The target is a head decoration protein from Deferribacterales: MATVNGIIGHQTVTDKSVIDDRHPAVIRFKQFKADNGTIPAGEIVALDANGYVVSYDPASAATEATPVGVCIMDTDTSKDTIGNVVVHGTVIGKNLLTNGTASKPEETAALEANTLIWSF

The starting design is a helical minibinder of 87 residues: LRERVRRMLRETIEAARGYPEFEEQKEALEQSLEFLDLASPRALIQFAYYAVDVNEFMVRESDDPALRERARRQVRAFLREAEEMEQ

Folding the sequences together gives this model.
């Protein structure tokens, strides 16, 4: 197995299935909407009307249709109101999720169009 | 756990201070300190690994030997600590 030595990512990174090594990820704590299920690693996320992180919903007429980042670890919102989100960098496109299901090309394009994140 | 992660974040922030090419990473870490007391243990371990990532990036990208050496030492120390915290 190849080691990504001297870049970002290493064999021990918990959610390396999301972050791509081409650009170091910028990760921020964000407040997730409480009691909103489990948001999986790789899920494209957006903000609800109160500014809390929720899953990106391409069918929404509101803020939930505008991606703001990618969740980098499974977050059980019944237990954790603060989670980690990539807001800038590169991600592994085949591992991106929309509502728990592999993201379609248009959903990946929406992420790239609205953020500083590129999928590969 | 929490206090170790706080130190890792602070030391990474201080290493990056004054280097505009790492300003975005430094600011992300600074913001994270505001929420450190609210983060779950799993989220804290993730931030420990992110501190390692930022230091690795500084080793790779900085032209300043002093920063590269400081960041290299932090990579080794913090990676070992993060792995211990995962046990």
């Amino acid at each position: 197995m190849a080691t990504v030595n001297g870049i970002i990512g290493h064999q021990t990174v918990t959610d390396k299935s999301v972050i791509d090594d081409r650009h170091p990820a910028v990760i921020r704590f964000k407040q997730f909407k409480a009691d909103n299920g489990t948001i999986p690693a790789g899920e494209i996320v957006a903000l609800d009307a109160n500014g809390y992180v929720v899953s990106y919903d391409p069918a929404s007429a509101a803020t939930e249709a505008t991606p703001v980042g990618v969740c980098i670890m499974d977050t059980d919102t019944s237990k954790d109101t603060i989670g980690n989100v990539v807001v800038h960098g590169t991600v592994i496109g085949k591992n991106l999720l929309t509502n728990g299901t592999a993201s379609k090309p248009e959903e990946t394009a929406a992420l790239e169009a609205n953020t500083l994140i590129w999928s590969f | 756990l929490r206090e170790r992660v706080r130190r890792m974040l602070r030391e990474t922030i201080e290493a990056a201070r004054g280097y505009p090419e790492f300003e975005e990473q430094k600011e992300a870490l600074e913001q994270s300190l505001e929420f450190l007391d609210l983060a779950s243990p799993r989220a804290l371990i993730q931030f420990a690994y992110y501190a390692v990532d930022v230091n690795e990036f500084m080793v790779r990208e900085s032209d300043d030997p002093a920063l590269r050496e400081r960041a290299r030492r932090q990579v080794r120390a913090f990676l070992r600590e993060a792995e211990e915290m995962e046990q």

The site centers on the target strand from V26 to Q31, together with P24, A25, M73, D74, I82, H88 and part of the N-terminal region. Binder helix 2 lies against target V26, R28, F29 and I82, while helix 3 reaches from target M73 across the strand to P24. All structures and binding effects described here are computed predictions, and none has been measured.

Round 1 makes L38E+R60N, and predicted affinity is about the same. On helix 2, E38 keeps only a trace of leucine's contact with target I82. On helix 3, position 60 trades a glancing contact with target P24 for one with N5. Elsewhere, binder E86 gains a hydrogen bond to target T12 and binder Y50 loses one to target A25, so the changes may cancel. The starting sequence remains the working design.

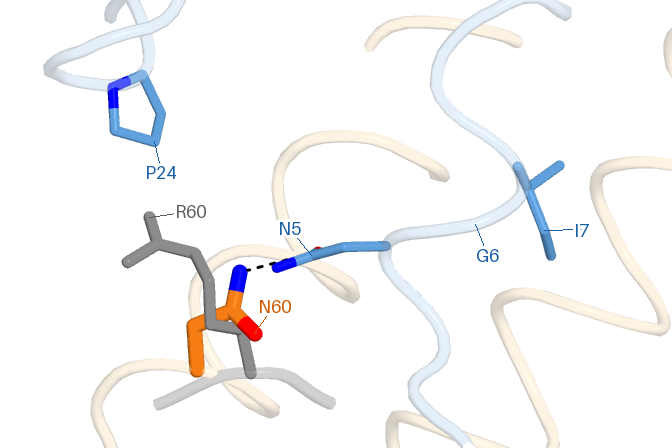
R60N near target N5, G6 and P24, with the old side chain in gray, the new one in orange and target residues in blue. Throughout, dashed lines are the polar contacts of just the one model drawn; the discussion ignores those that don't recur across predictions.

Round 2 makes F47M on helix 3, and predicted affinity is much higher. The phenylalanine lies against target I27, R28, F29 and N84, whereas methionine rests on F29 alone, which binder Q46 now also reaches. The lost contacts do not explain a gain, but a flexible hydrophobic chain may fit beside the target's ring more easily than a second rigid ring does. F47M enters the working design.

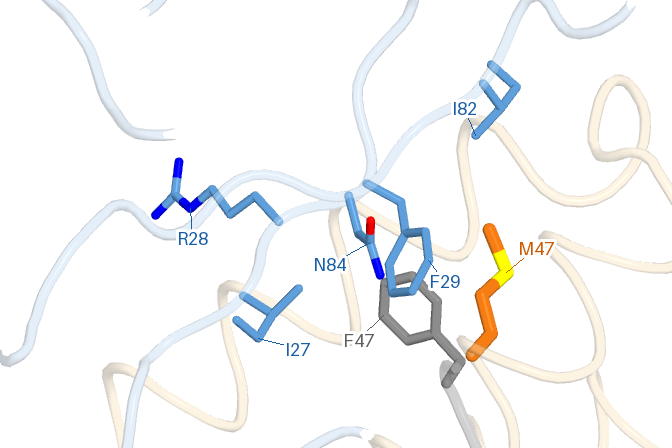
F47M with target I27, R28, F29 and N84.

In round 3, Y50Q is predicted to be helpful. Glutamine, one turn further along helix 3, keeps tyrosine's hydrogen bond to the backbone of target I27 and its contact with F29, while giving up the packing against I27. A slimmer amide plausibly satisfies the strand backbone with less crowding. Binder E27 also gains a salt bridge to target R28, and binder E56 a hydrogen bond to target H10. The mutation is kept.

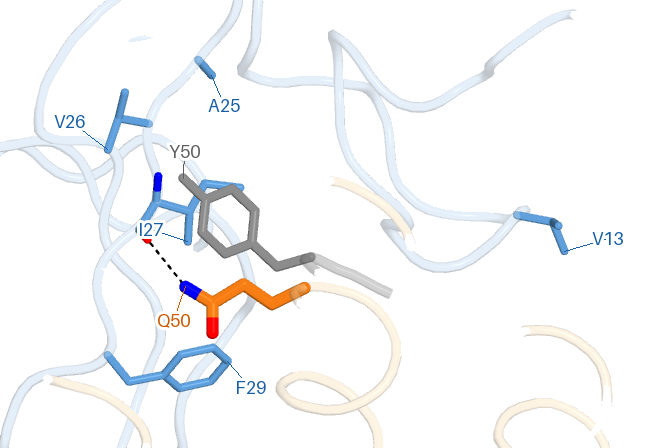
Y50Q beside target A25, V26, I27 and F29.

Round 4 tries F35L+F57V, and the variant is predicted to bind more tightly. On helix 2, L35 still covers target F29, K30 and I82 but leaves target Q31. On helix 3, V57 holds the contact with target P24. Smaller side chains may let the helices settle closer, since binder Q25 now bonds to the backbone of target A25 and binder A43 meets target I82. Both mutations carry forward, with their separate shares unknown.

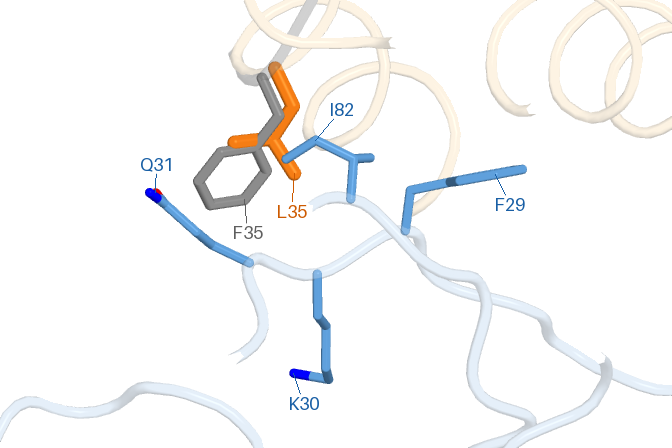
F35L among target F29, K30, Q31 and I82.

Round 5 combines E27D+D53H+E56Q, which is expected to help. On helix 2, the shorter D27 loses the salt bridge to target R28. On helix 3, two acids that hardly reach the target give way to residues that engage it. H53 hydrogen-bonds to the backbone of target A25 and lies against A25 and I27, while Q56 rests on target G6 and bonds to its backbone. These contacts may outweigh the lost charge pair, though this round cannot divide the credit. All three mutations join the working design.

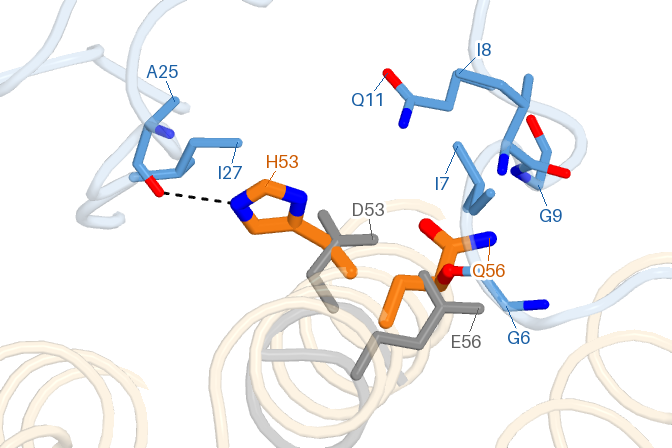
D53H and E56Q with target G6, I7, A25 and I27.

Round 6 applies the reversion Q56E, which is predicted to be harmless. Glutamate gives up target G6 and hydrogen-bonds to target H10 instead. Either partner seems to serve, which suggests that the previous gain owes more to D53H, E27D or both. The working design keeps Q56.

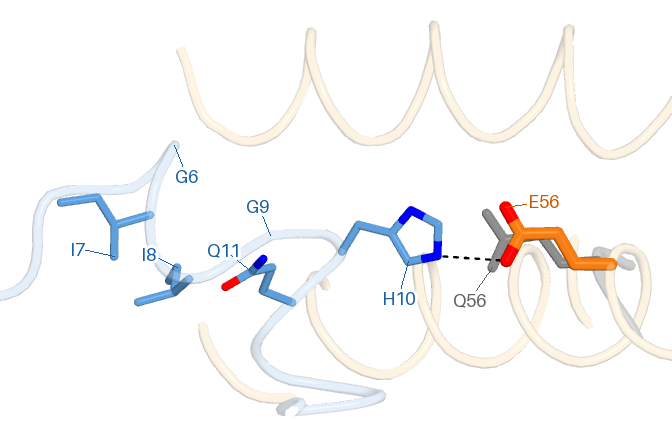
Q56E along the target segment from G6 to Q11.

With S32V in round 7, predicted affinity is lower. Serine on helix 2 only brushes target F29, whereas valine presses against it, and binder Q50 adds contact with target I27. More contact brings no benefit here. A branched side chain may crowd a ring already surrounded by binder L35, M47 and Q50, and valine is also a modest helix former. S32 stays.

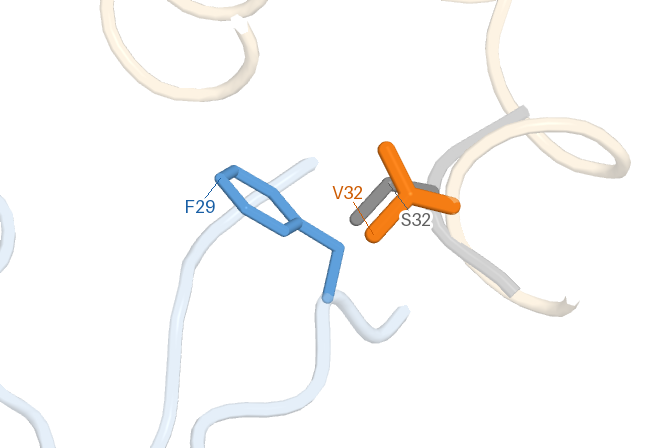
S32V next to target F29.

Round 8 tests L35D+L79T+E86S, a set predicted to be very harmful. D35 retains only a faint contact with target F29 and leaves K30 and I82. Binder L38 and A43 also come away from target I82, and binder Q31 stops packing against target R28. Positions 79 and 86 on helix 4 lose contacts that are already marginal. A charge placed against the hydrophobic patch is the likeliest cause, although L35D is not tested alone. The set is dropped.

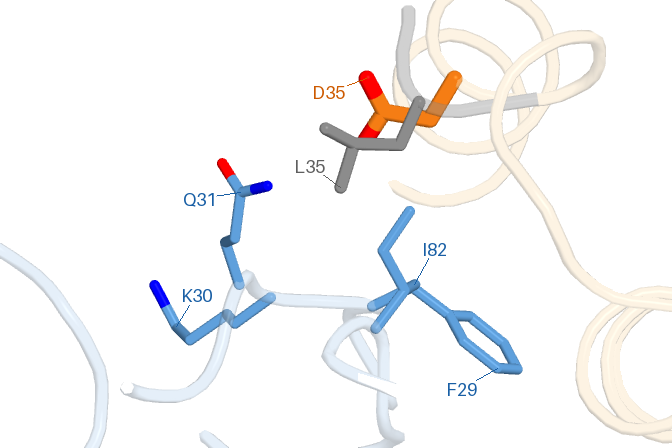
L35D facing target F29, K30 and I82.

The round 9 variant, A28L+S32N, is predicted to bind far more weakly. In the working design, binder A28 sits against target R28 and binder S32 grazes target F29. The variant has no reliably modelled placement, so its contacts cannot be read. Larger side chains on adjacent turns of helix 2 may hold it off the strand. Neither mutation is kept.

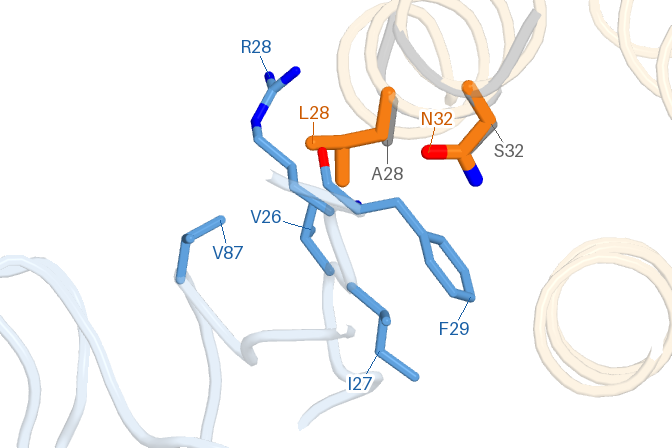
A28L and S32N laid onto the working design's pose, near target V26, R28, F29 and V87.

Round 10 makes Q25Y+R42K+M47F, which is expected to hurt. On helix 2, Y25 moves its backbone hydrogen bond from target A25 to P24. On helix 3, K42 loses arginine's contact with target M73 and its bond to the D74 backbone, while F47 touches target I82 as well as F29. The binder shifts, and its L35 and L38 lose target I82. Restoring phenylalanine is a plausible contributor given round 2, but so is removing arginine. The working design is unchanged.

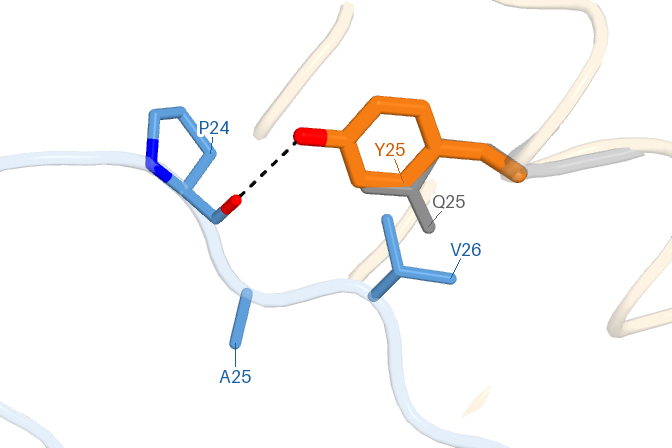
Q25Y beside target P24, A25 and V26.

For S32L+M47L in round 11, predicted affinity is much lower. Both leucines lie against target F29, yet the binder moves: L35 leaves target K30 and I82, and R42 loses its bond to target D74. As with S32V, extra bulk near target F29 may be the trouble, though leucine at 47 could also fit less well than unbranched methionine. The pair is set aside.

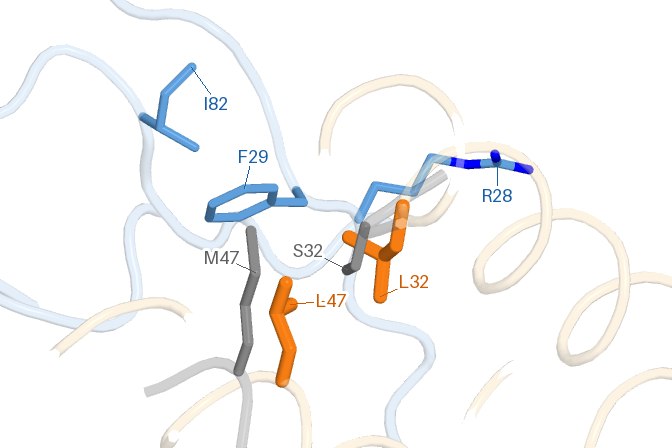
M47L and S32L around target R28, F29 and I82.

Round 12 tries A28Y, and the mutation is predicted to be strongly harmful. Alanine meets only target R28, while tyrosine spreads over target V26, R28 and V87, and binder Q31 loses its packing against R28. Together with round 9, this suggests that helix 2 passes too close to the strand here to accept a large side chain. A28 is retained.

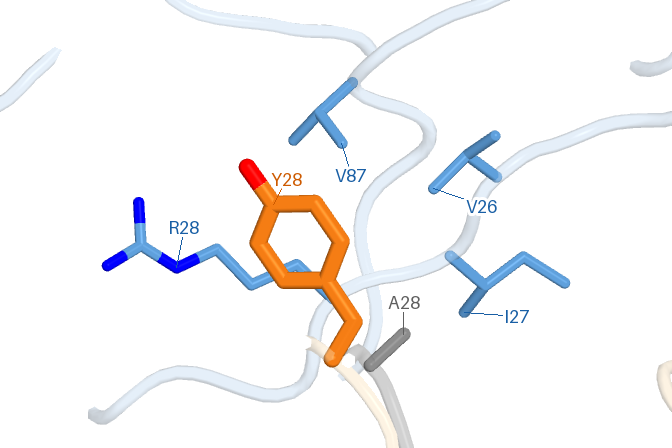
A28Y with target V26, R28 and V87.

Round 13 introduces A39M+E86V, and the design is predicted to bind more weakly. In the loop after helix 2, alanine only skims target I82, whereas methionine reaches both F29 and I82. The binder shifts and its A43 loses target I82, which may again reflect crowding. V86 gives up a faint contact with target H10, and its share is unresolved. Both mutations are dropped.

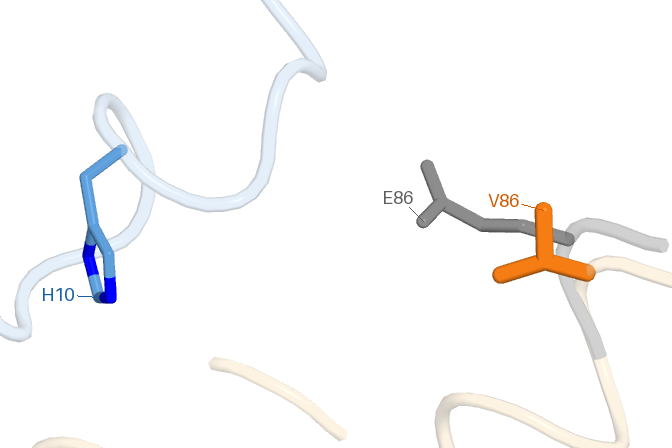
E86V and target H10.

In round 14, L38K leaves predicted affinity essentially level. Lysine lies against target I82 as leucine does, probably using its hydrocarbon stem while the charged tip stays in water. The working design keeps L38.

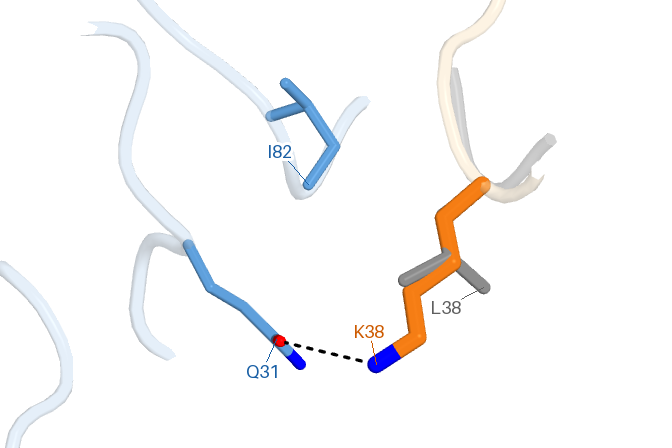
L38K near target Q31 and I82.

Round 15 makes Q56V+R60S on helix 3, with no appreciable change in predicted affinity. V56 exchanges the hydrogen bond to target G6 for nonpolar contact with target V4 and I7. S60 loses arginine's bond to the backbone of target D21. The new packing may offset the lost bonds, or these loop contacts may matter little. The pair is not adopted.

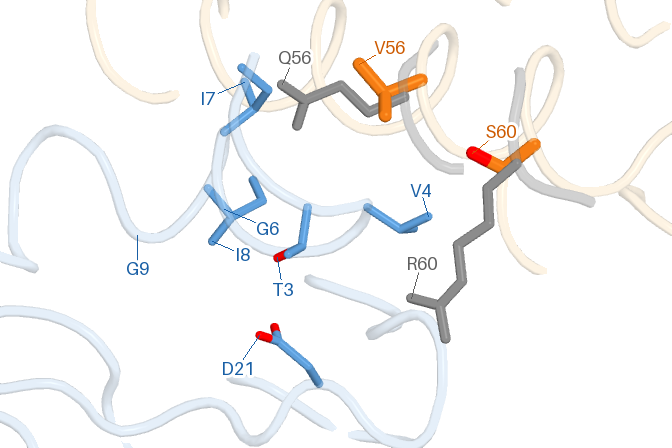
Q56V and R60S with target V4, G6, I7 and D21.

Round 16 tests Y49H, which is expected neither to help nor to hurt. This helix 3 tyrosine scarcely reaches target Q11, and histidine makes no consistent contact, so there seems to be little to lose. Y49 stays.

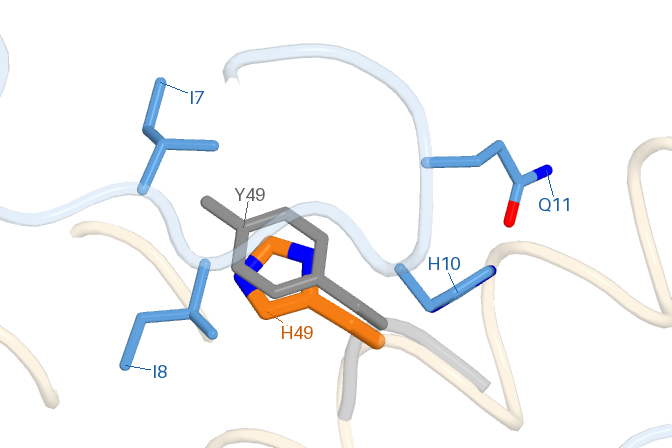
Y49H near target I7, I8, H10 and Q11.

The best design overall comes from round 5 and carries E27D+F35L+F47M+Y50Q+D53H+E56Q+F57V. Its interface is confidently modelled, and its predicted affinity is much higher than that of the starting design.

Its sequence is: LRERVRRMLRETIEAARGYPEFEEQKDALEQSLELLDLASPRALIQMAYQAVHVNQVMVRESDDPALRERARRQVRAFLREAEEMEQ

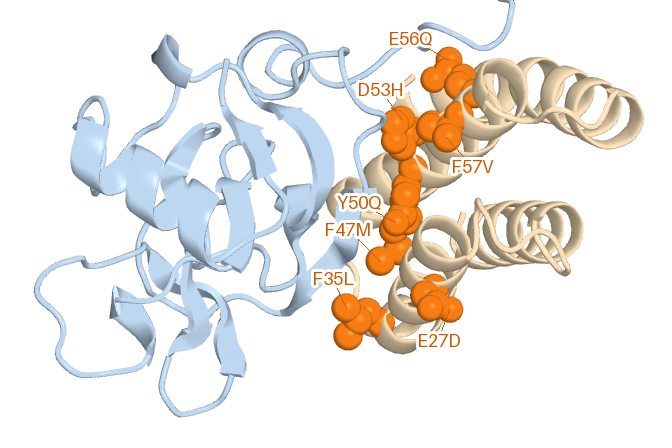
The whole final complex, with the target in pale blue, the binder in pale orange and side chains that differ from the start as orange spheres.

On this target, the predictions favor covering F29 and I82 with moderately sized hydrophobic side chains. Binder M47 has the clearest support, with L35, L38 and A43 completing the patch. They also favor polar groups that reach the target backbone: binder Q50 to target I27 and, with less direct evidence, binder H53 and Q25 to target A25 and binder R42 to target D74. Valine at binder position 57 suffices against target P24, and binder positions 38, 49, 56 and 60 tolerate the substitutions tried.

Binder positions 28 and 32 do best when they stay small. The predictions argue against bulk there and against phenylalanine at 47. On the evidence of combined mutations only, they also disfavor an acid at 35 and a large residue at 39. Added contact around target R28 and F29 repeatedly accompanies weaker predicted binding, so the preferred binder appears to be one that leaves those residues room.